# Designing a minibinder for a Suillus Crinkler domain protein

The target is a Crinkler effector protein N-terminal domain-containing protein from Suillus.

Target sequence: MSGPLRLKLNCIVLGDNPRRIFPVDIEQTEIVGDLKEVIKDKKRPEFDHVATDRLELWKVDLPIDEMIEHNLNNLTLDPTKSLSPVDEIVEIFPNAPPRKYLHIIVQCPPAVSSGPLHLKLNCIVFGDDPRHIFPVDVERTKTVGDLKNVIKVAKKPEFDHVAADRLDLWKVSDLMPTVEC

Starting binder: SDLDRLAGKSWFQLKNKDSFKALPSNELLIVTLKPEEEEEETEEEKKKKYKRVKKAAKKLVKKLKKLYKENQ

The predicted pose of the binder on its target:
Amino acid sequence: MSGPLRLKLNCIVLGDNPRRIFPVDIEQTEIVGDLKEVIKDKKRPEFDHVATDRLELWKVDLPIDEMIEHNLNNLTLDPTKSLSPVDEIVEIFPNAPPRKYLHIIVQCPPAVSSGPLHLKLNCIVFGDDPRHIFPVDVERTKTVGDLKNVIKVAKKPEFDHVAADRLDLWKVSDLMPTVEC
Amino acid sequence: SDLDRLAGKSWFQLKNKDSFKALPSNELLIVTLKPEEEEEETEEEKKKKYKRVKKAAKKLVKKLKKLYKENQ
């Protein structure tokens, strides 16, 4: 009765939509470092360029219900309380946690395509053929308003007659793990 | 409890004041053009616009997933 308990943990990458919550199976006798490896494998190819020990994990106890998006958006992760890679899973989850809860937040370091101060984004004008996705680079210190100007330059002359404030930008994260990787 | 509260969804409109601290690299952004509007939109009209764009974005996402699959 006290043999290794296999747990199913509901995980999400920090900043992802709740629809991207994913289950991970782990034995209580394994360590957090092993959990990071399982998470990395489950999310392939998203983390292929990231060393496993660069992933940070936090234990959470959030119901997966109508409030989950609100709770995730208001979540503050204490950097001093991330899980130690050498801790055994049984120390963190001595019993199977509730099934309809989010249990683990995964933080991945930012992917770097232009250097640590730059963010590379894939953009598409609504209604265009998806093959016309175009990249833009923006400094992380800039705002979305600044990004609209960068987009105008990248798509010249399409928006030359249009004020930047007439551009609306929509983040679509449900696609991103498979498109970039 | 309105459009700002919805900004935490997997797809949402970016506001001009937003920073990029939490935005991962290689995210997909959709660019739409506002109609030239000189009058204020009611909250009902704003919600209808949001729902319309959301529906169309889901359709585009399906096309992008298909294209990515074909290019592997």

All structures and binding effects here are model predictions, and experiments might show something different.

## The binder's strands and long helix

The first design is V31Q/L64I. On the binder's second strand, V31 nestles among target I124, I151, L167 and L169, while L64, on its long helix, rests against target P130, I133 and L175. (Throughout, residues numbered above 100 are the target's, and lower numbers are the binder's unless stated.) The design is predicted to bind worse, and the starting binder remains the incumbent. No reliable pose emerges, though burying a polar amide among hydrocarbons is plausibly costly.

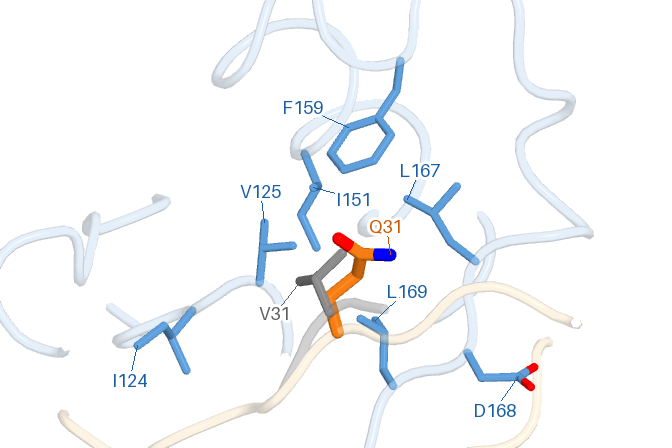
V31Q near target I124, I151, L167 and L169, with the old side chain gray, the new one orange and target residues blue. Each close-up shows one of several predicted models, with close polar atoms joined by dashes; only those that persist from model to model count as bonds in the text.

V61I/L64E alters neighboring turns of the helix, both touching target L175. The modelled interface deteriorates. The binder's placement is again uncertain, but a carboxylate seems a poor match for the hydrophobic patch under position 64.

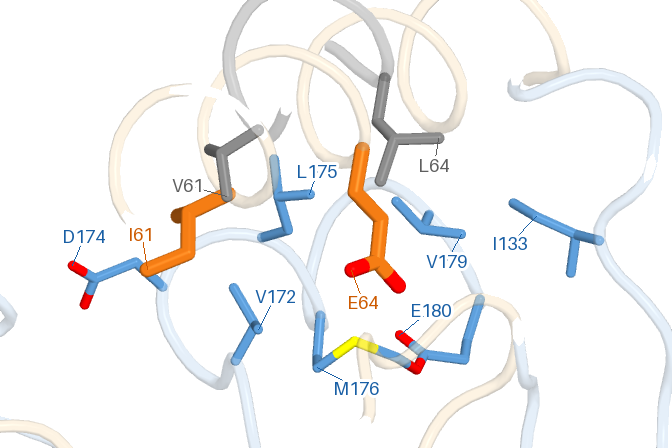
V61I/L64E laid onto the earlier pose, near target I133, V172 and L175.

In F12A/K65Q, the first-strand F12 lies against target K171 and pairs with its backbone, whereas K65 has no stable contact. This comes out behind in the prediction, with no dependable pose. Alanine may leave the lysine's aliphatic stem uncovered.

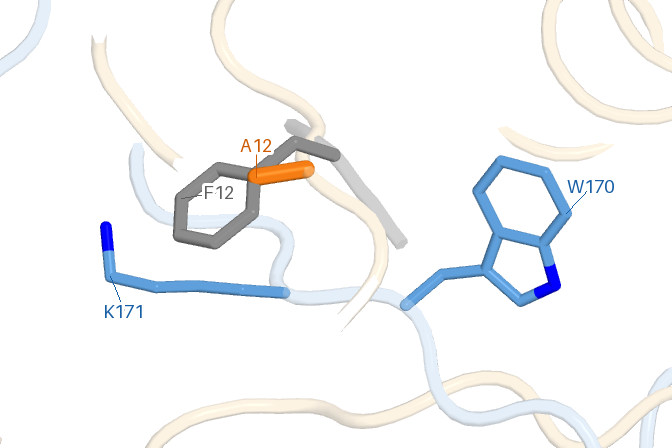
F12A laid onto the earlier pose, beside target W170 and K171.

## The connecting loop and its neighbors

F20L/L28M/V53L touches separate sites. F20, in the loop between the strands, sits among target L119, V138, K142, T143, V144 and L147. L28 meets N122 and M176, and V53 meets W170. The design is predicted to bind better and becomes the incumbent. L20 keeps most of the pocket and gains a backbone hydrogen bond with K142, M28 reaches I133 and L175, and L53 contacts F126. The smaller leucine may let the loop settle closer, but no substitution can take sole credit.

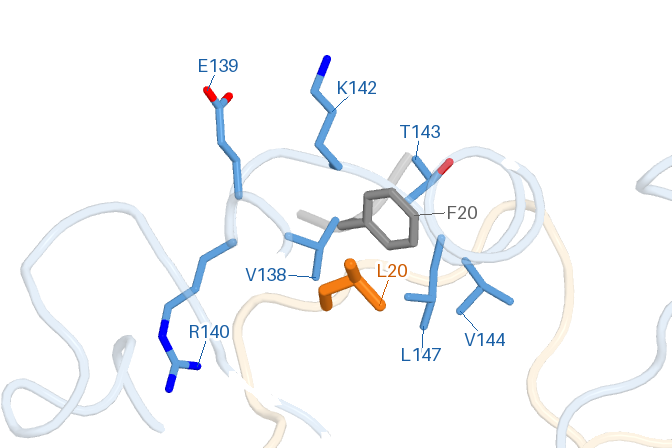
F20L among target V138, R140, K142, V144 and L147.

Next is P24A/L67Q. The loop's P24 only grazes the target, while L67, near the helix's end, leans on P130 and R131. The pair is predicted to be harmful. A24 remains peripheral and Q67 has no lasting contact, so lost packing or a floppier loop could be responsible.

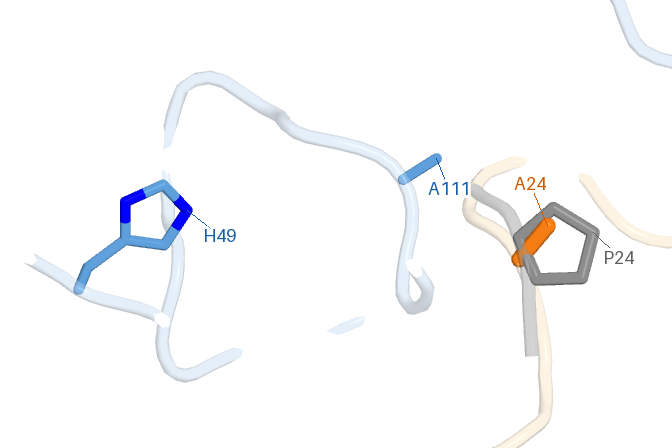
P24A with target H49 and A111.

D4E/S25E changes marginal positions: D4 brushes target W170, and S25 skims L119, K120 and R140. The pair is predicted to be harmless, but offers no gain and is not kept. E25 lies against K120 and hydrogen-bonds to its backbone, a contact that perhaps barely repays the cost of displacing water.

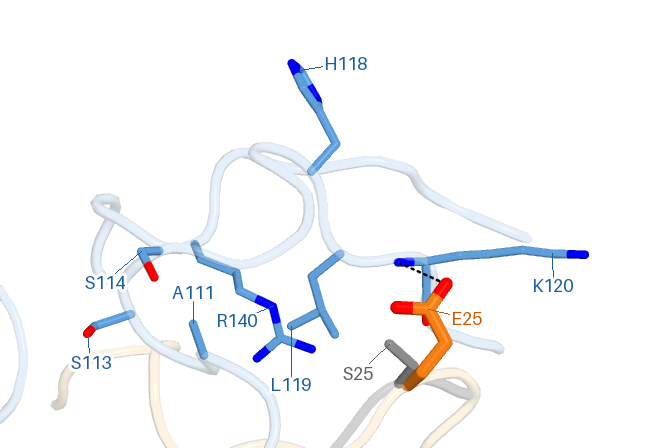
S25E near target L119, K120 and R140.

In E27I/A57V, the loop's E27 pairs with the backbone of target N122 and lies along K171, and the helix's A57 touches F126. The modelled interface improves, and both substitutions carry forward. I27 loses the backbone bond but adds L121, while V57 contacts W170. Extra hydrophobic burial at either site is a reasonable explanation.

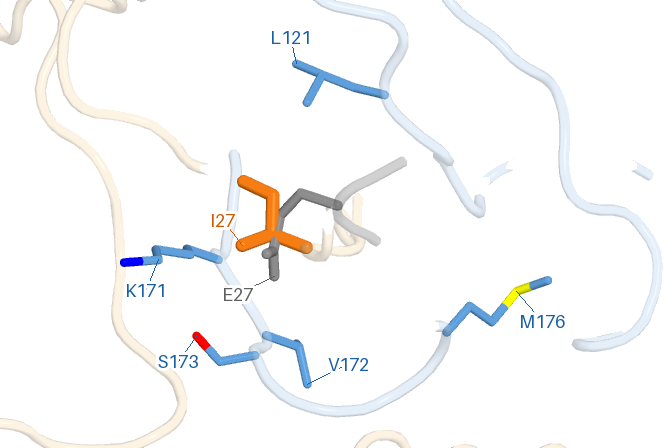
E27I near target L121, K171 and S173.

## The strand pairings

L6Y/N16P/M28L follows. L6 has no stable contact, N16 hydrogen-bonds to target K148 and the backbone of V144 and G145, and M28 touches N122, I124, I133 and L175. The design is predicted to bind much worse. Y6 just reaches D174, L28 loses I124, and P16 retains only the G145 bond. Proline has neither a backbone NH nor a polar side chain, making it a likely suspect.

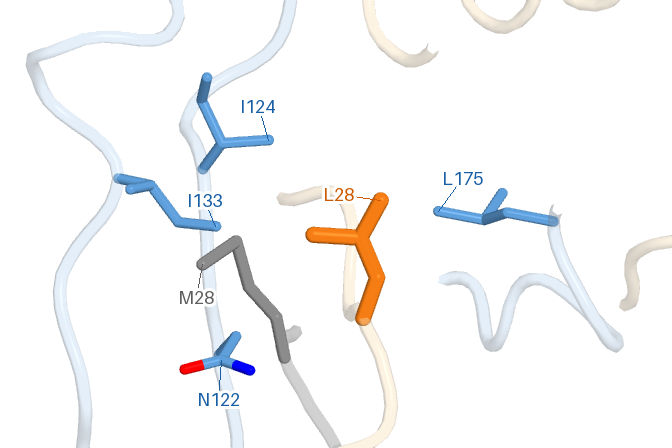
M28L near target N122, I124, I133 and L175, with the old binder laid onto the new pose.

F12Y/M28L combines the same return to leucine with a hydroxyl on the ring that covers target K171. It comes out behind in the prediction. Y12 adds a hydrogen bond to K171, but L28 trades I124, I133 and L175 for V172, and binder I30 leaves W170. The new bond may not offset the lost packing.

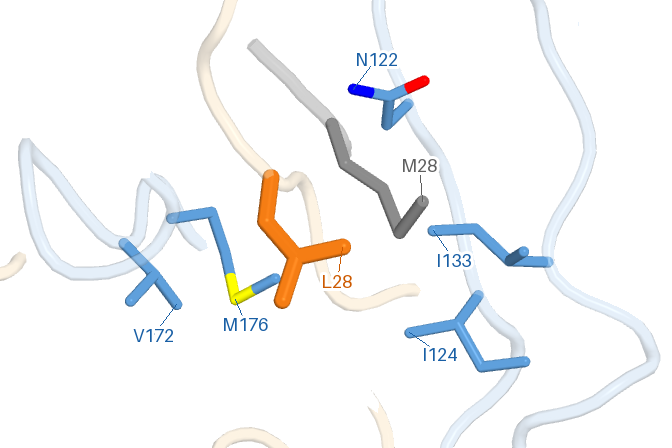
M28L near target N122, I133 and V172, with the old binder laid onto the new pose.

In W11T/L29Q/L67Q, W11 covers target W170 and V172, L29 lies against L121, C123 and K171, and L67 touches R131. The modelled interface deteriorates sharply. T11 keeps only W170, Q29 loses K171, and Q67 hardly reaches the target. Q29 preserves its backbone pairing, which suggests that pairing cannot make up for replacing hydrophobic side chains with polar ones.

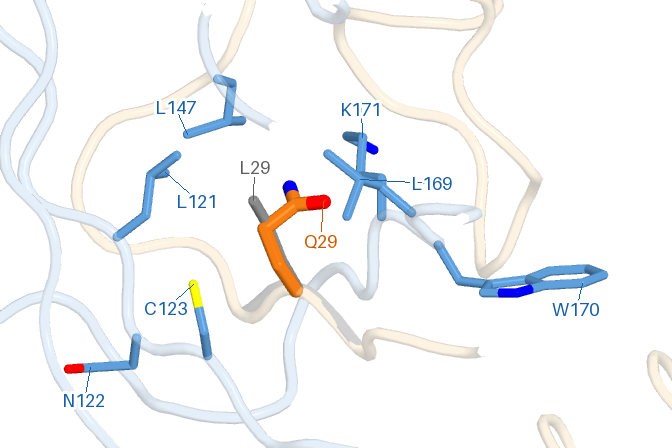
L29Q among target L121, C123, L169 and K171.

D2E/I30M joins a position with no stable contact to one central to the second strand, where I30 touches target I124, W170 and V172. The design is predicted to bind worse. E2 stays clear of the target, and M30 exchanges W170 for F126. Isoleucine's beta branching may brace the strand better than flexible methionine.

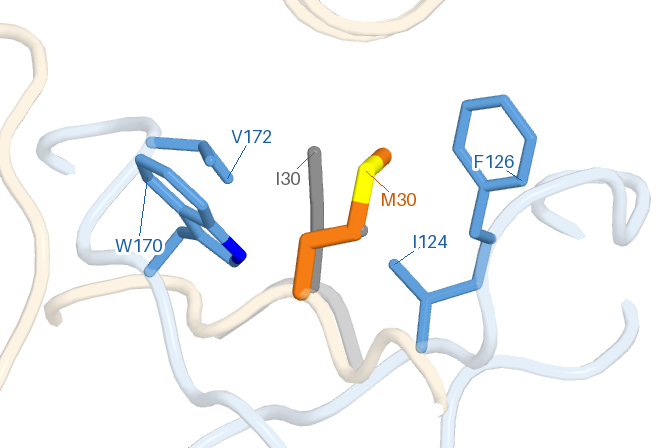
I30M among target I124, F126, W170 and V172.

## Loop and helix contacts

For D18S/L64I, the loop's D18 makes a backbone bond with target V144, and L64 now contacts I124, P130 and L175. The design falls far behind in the prediction. S18 keeps the bond, and I64 swaps I124 for I133. These modest shifts do not explain so large a drop, although isoleucine generally suits a helix less well than leucine.

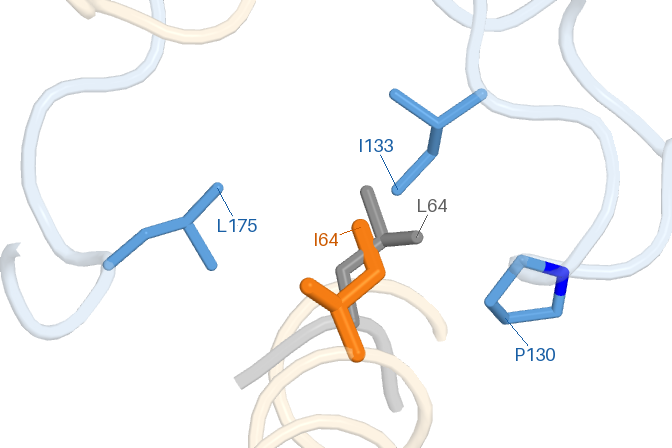
L64I near target P130, I133 and L175, with the old binder laid onto the new pose.

Q13I/L14W/L64F revisits that helix position along with the end of the first strand. Q13 hydrogen-bonds to target D168, while L14 touches V144 and K171 and pairs with the L169 backbone. The combination is predicted to be very harmful. Both bonds disappear, even as W14 packs against L169 and F64 adds I133. Isoleucine cannot replace the amide's bond, and the bulky rings may displace the backbone.

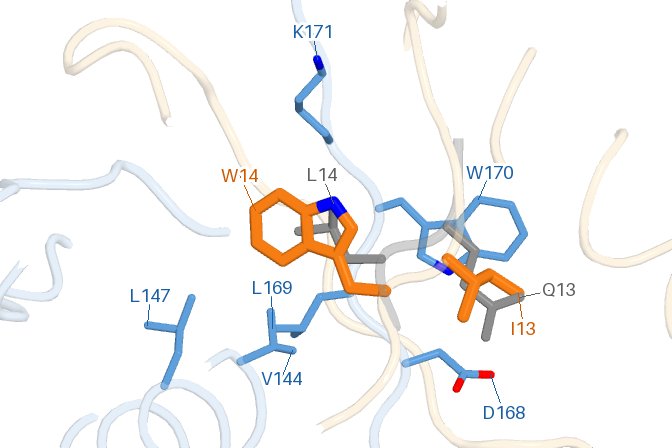
Q13I/L14W near target V144, D168, L169 and W170.

In S19T/M28L, S19 only skirts target R140 and K142, and M28 still spans N122, I124, I133 and L175. This is predicted to bind much worse. T19 remains peripheral, L28 trades L175 for C123, and binder I30 again leaves W170. The contacts give no clear reason for the size of the loss.

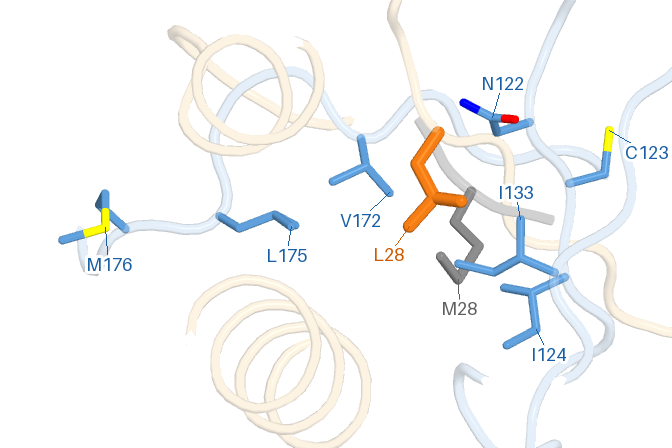
M28L near target N122, C123, I124 and I133.

## The second strand and the loop before it

I27T/M28L pairs that same substitution with one next door, where I27 rests against target L121 and K171. It comes out ahead in the prediction and becomes the incumbent. T27 keeps K171 and pairs with the N122 backbone, L28 contacts N122, V172 and L175, and binder S25 and N26 gain hydrogen bonds to R140, K120 and N122. Threonine keeps the branched shape with more polarity, which may help the loop seat. M28L thus appears in both winning and losing designs, so its partners seem to matter.

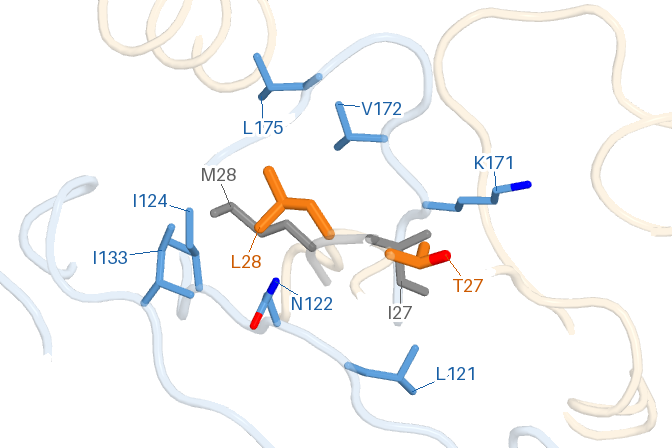
I27T/M28L near target L121, N122, K171, V172 and L175.

W11F/I30M changes residues on both strands that touch target W170, with I30 also meeting V172. The modelled interface deteriorates. F11 and M30 both retain W170, while M30 gives up V172 for I124 and F126. Since I30M loses with or without that tryptophan contact, strand rigidity is a plausible common factor, though the smaller F11 may contribute.

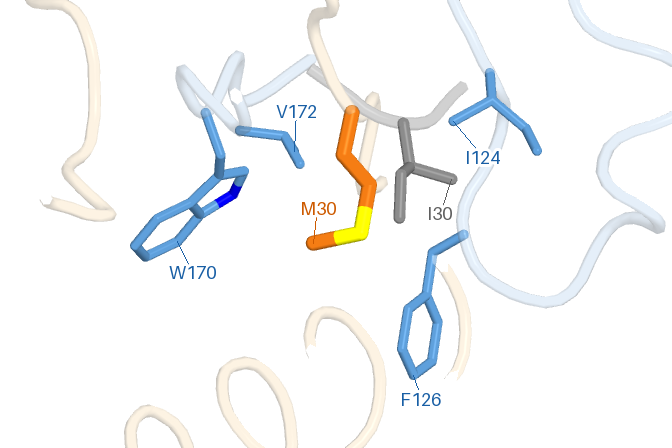
I30M beside target I124, F126, W170 and V172.

In D18V/K21S, both original residues bind through their backbones, D18 to target V144 and K21 to R140. The design is predicted to bind far worse. V18 and S21 keep backbone bonds to those partners and add packing, while binder L23, I30 and V31 lose L119, W170 and L167, respectively. The local contacts do not explain the drop. Both replacements of D18 accompany large losses, so aspartate may help shape the loop.

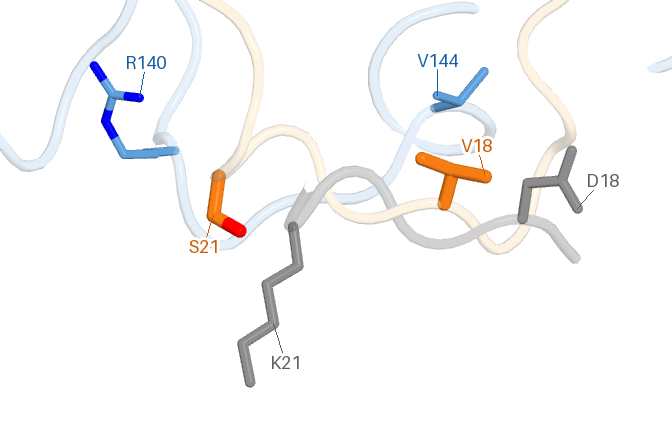
D18V/K21S beside target R140 and V144.

## What the target wants

The best design is the incumbent set by I27T/M28L. It differs from the start by F20L/E27T/V53L/A57V and is predicted to bind far better, with a confidently modelled interface.

Final binder: SDLDRLAGKSWFQLKNKDSLKALPSNTLLIVTLKPEEEEEETEEEKKKKYKRLKKAVKKLVKKLKKLYKENQ

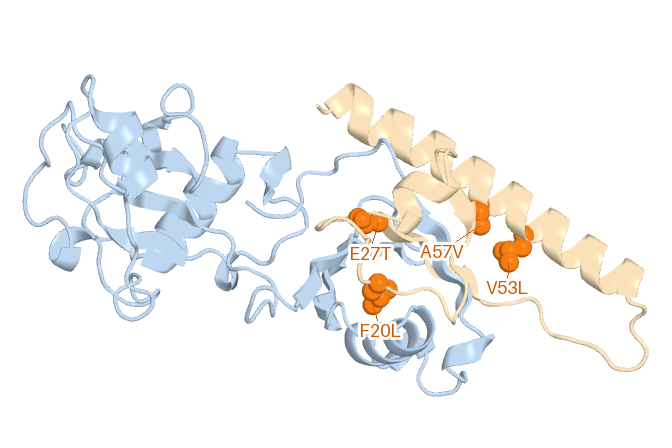
The final complex, with the target pale blue, the binder pale orange and side chains that differ from the start as orange spheres.

The predictions favor a binder whose second strand pairs with target N122 to F126 on one side and D168 to V172 on the other, with hydrophobic L29, I30 and V31 supplying the packing. On the first strand, they favor aromatic W11 and F12 against target W170 and K171, a hydrogen-bonding Q13 for D168, and a leucine-sized residue at 14.

In the loop, the preferred pattern is polar N16 by target K148, aspartate at 18, leucine at 20 in the V138/V144/L147 pocket, and threonine at 27 alongside leucine at 28. On the helix, it is V57 against W170, with L64 and L67 over the P130 patch.

The predictions discourage polar replacements at 29, 31, 64 and 67, proline at 16, methionine at 30, and changes of shape or bulk at 14 and 64. Every substitution was tested in combination, so these preferences are inferences. An added hydrogen bond or packing contact does not by itself ensure better predicted binding.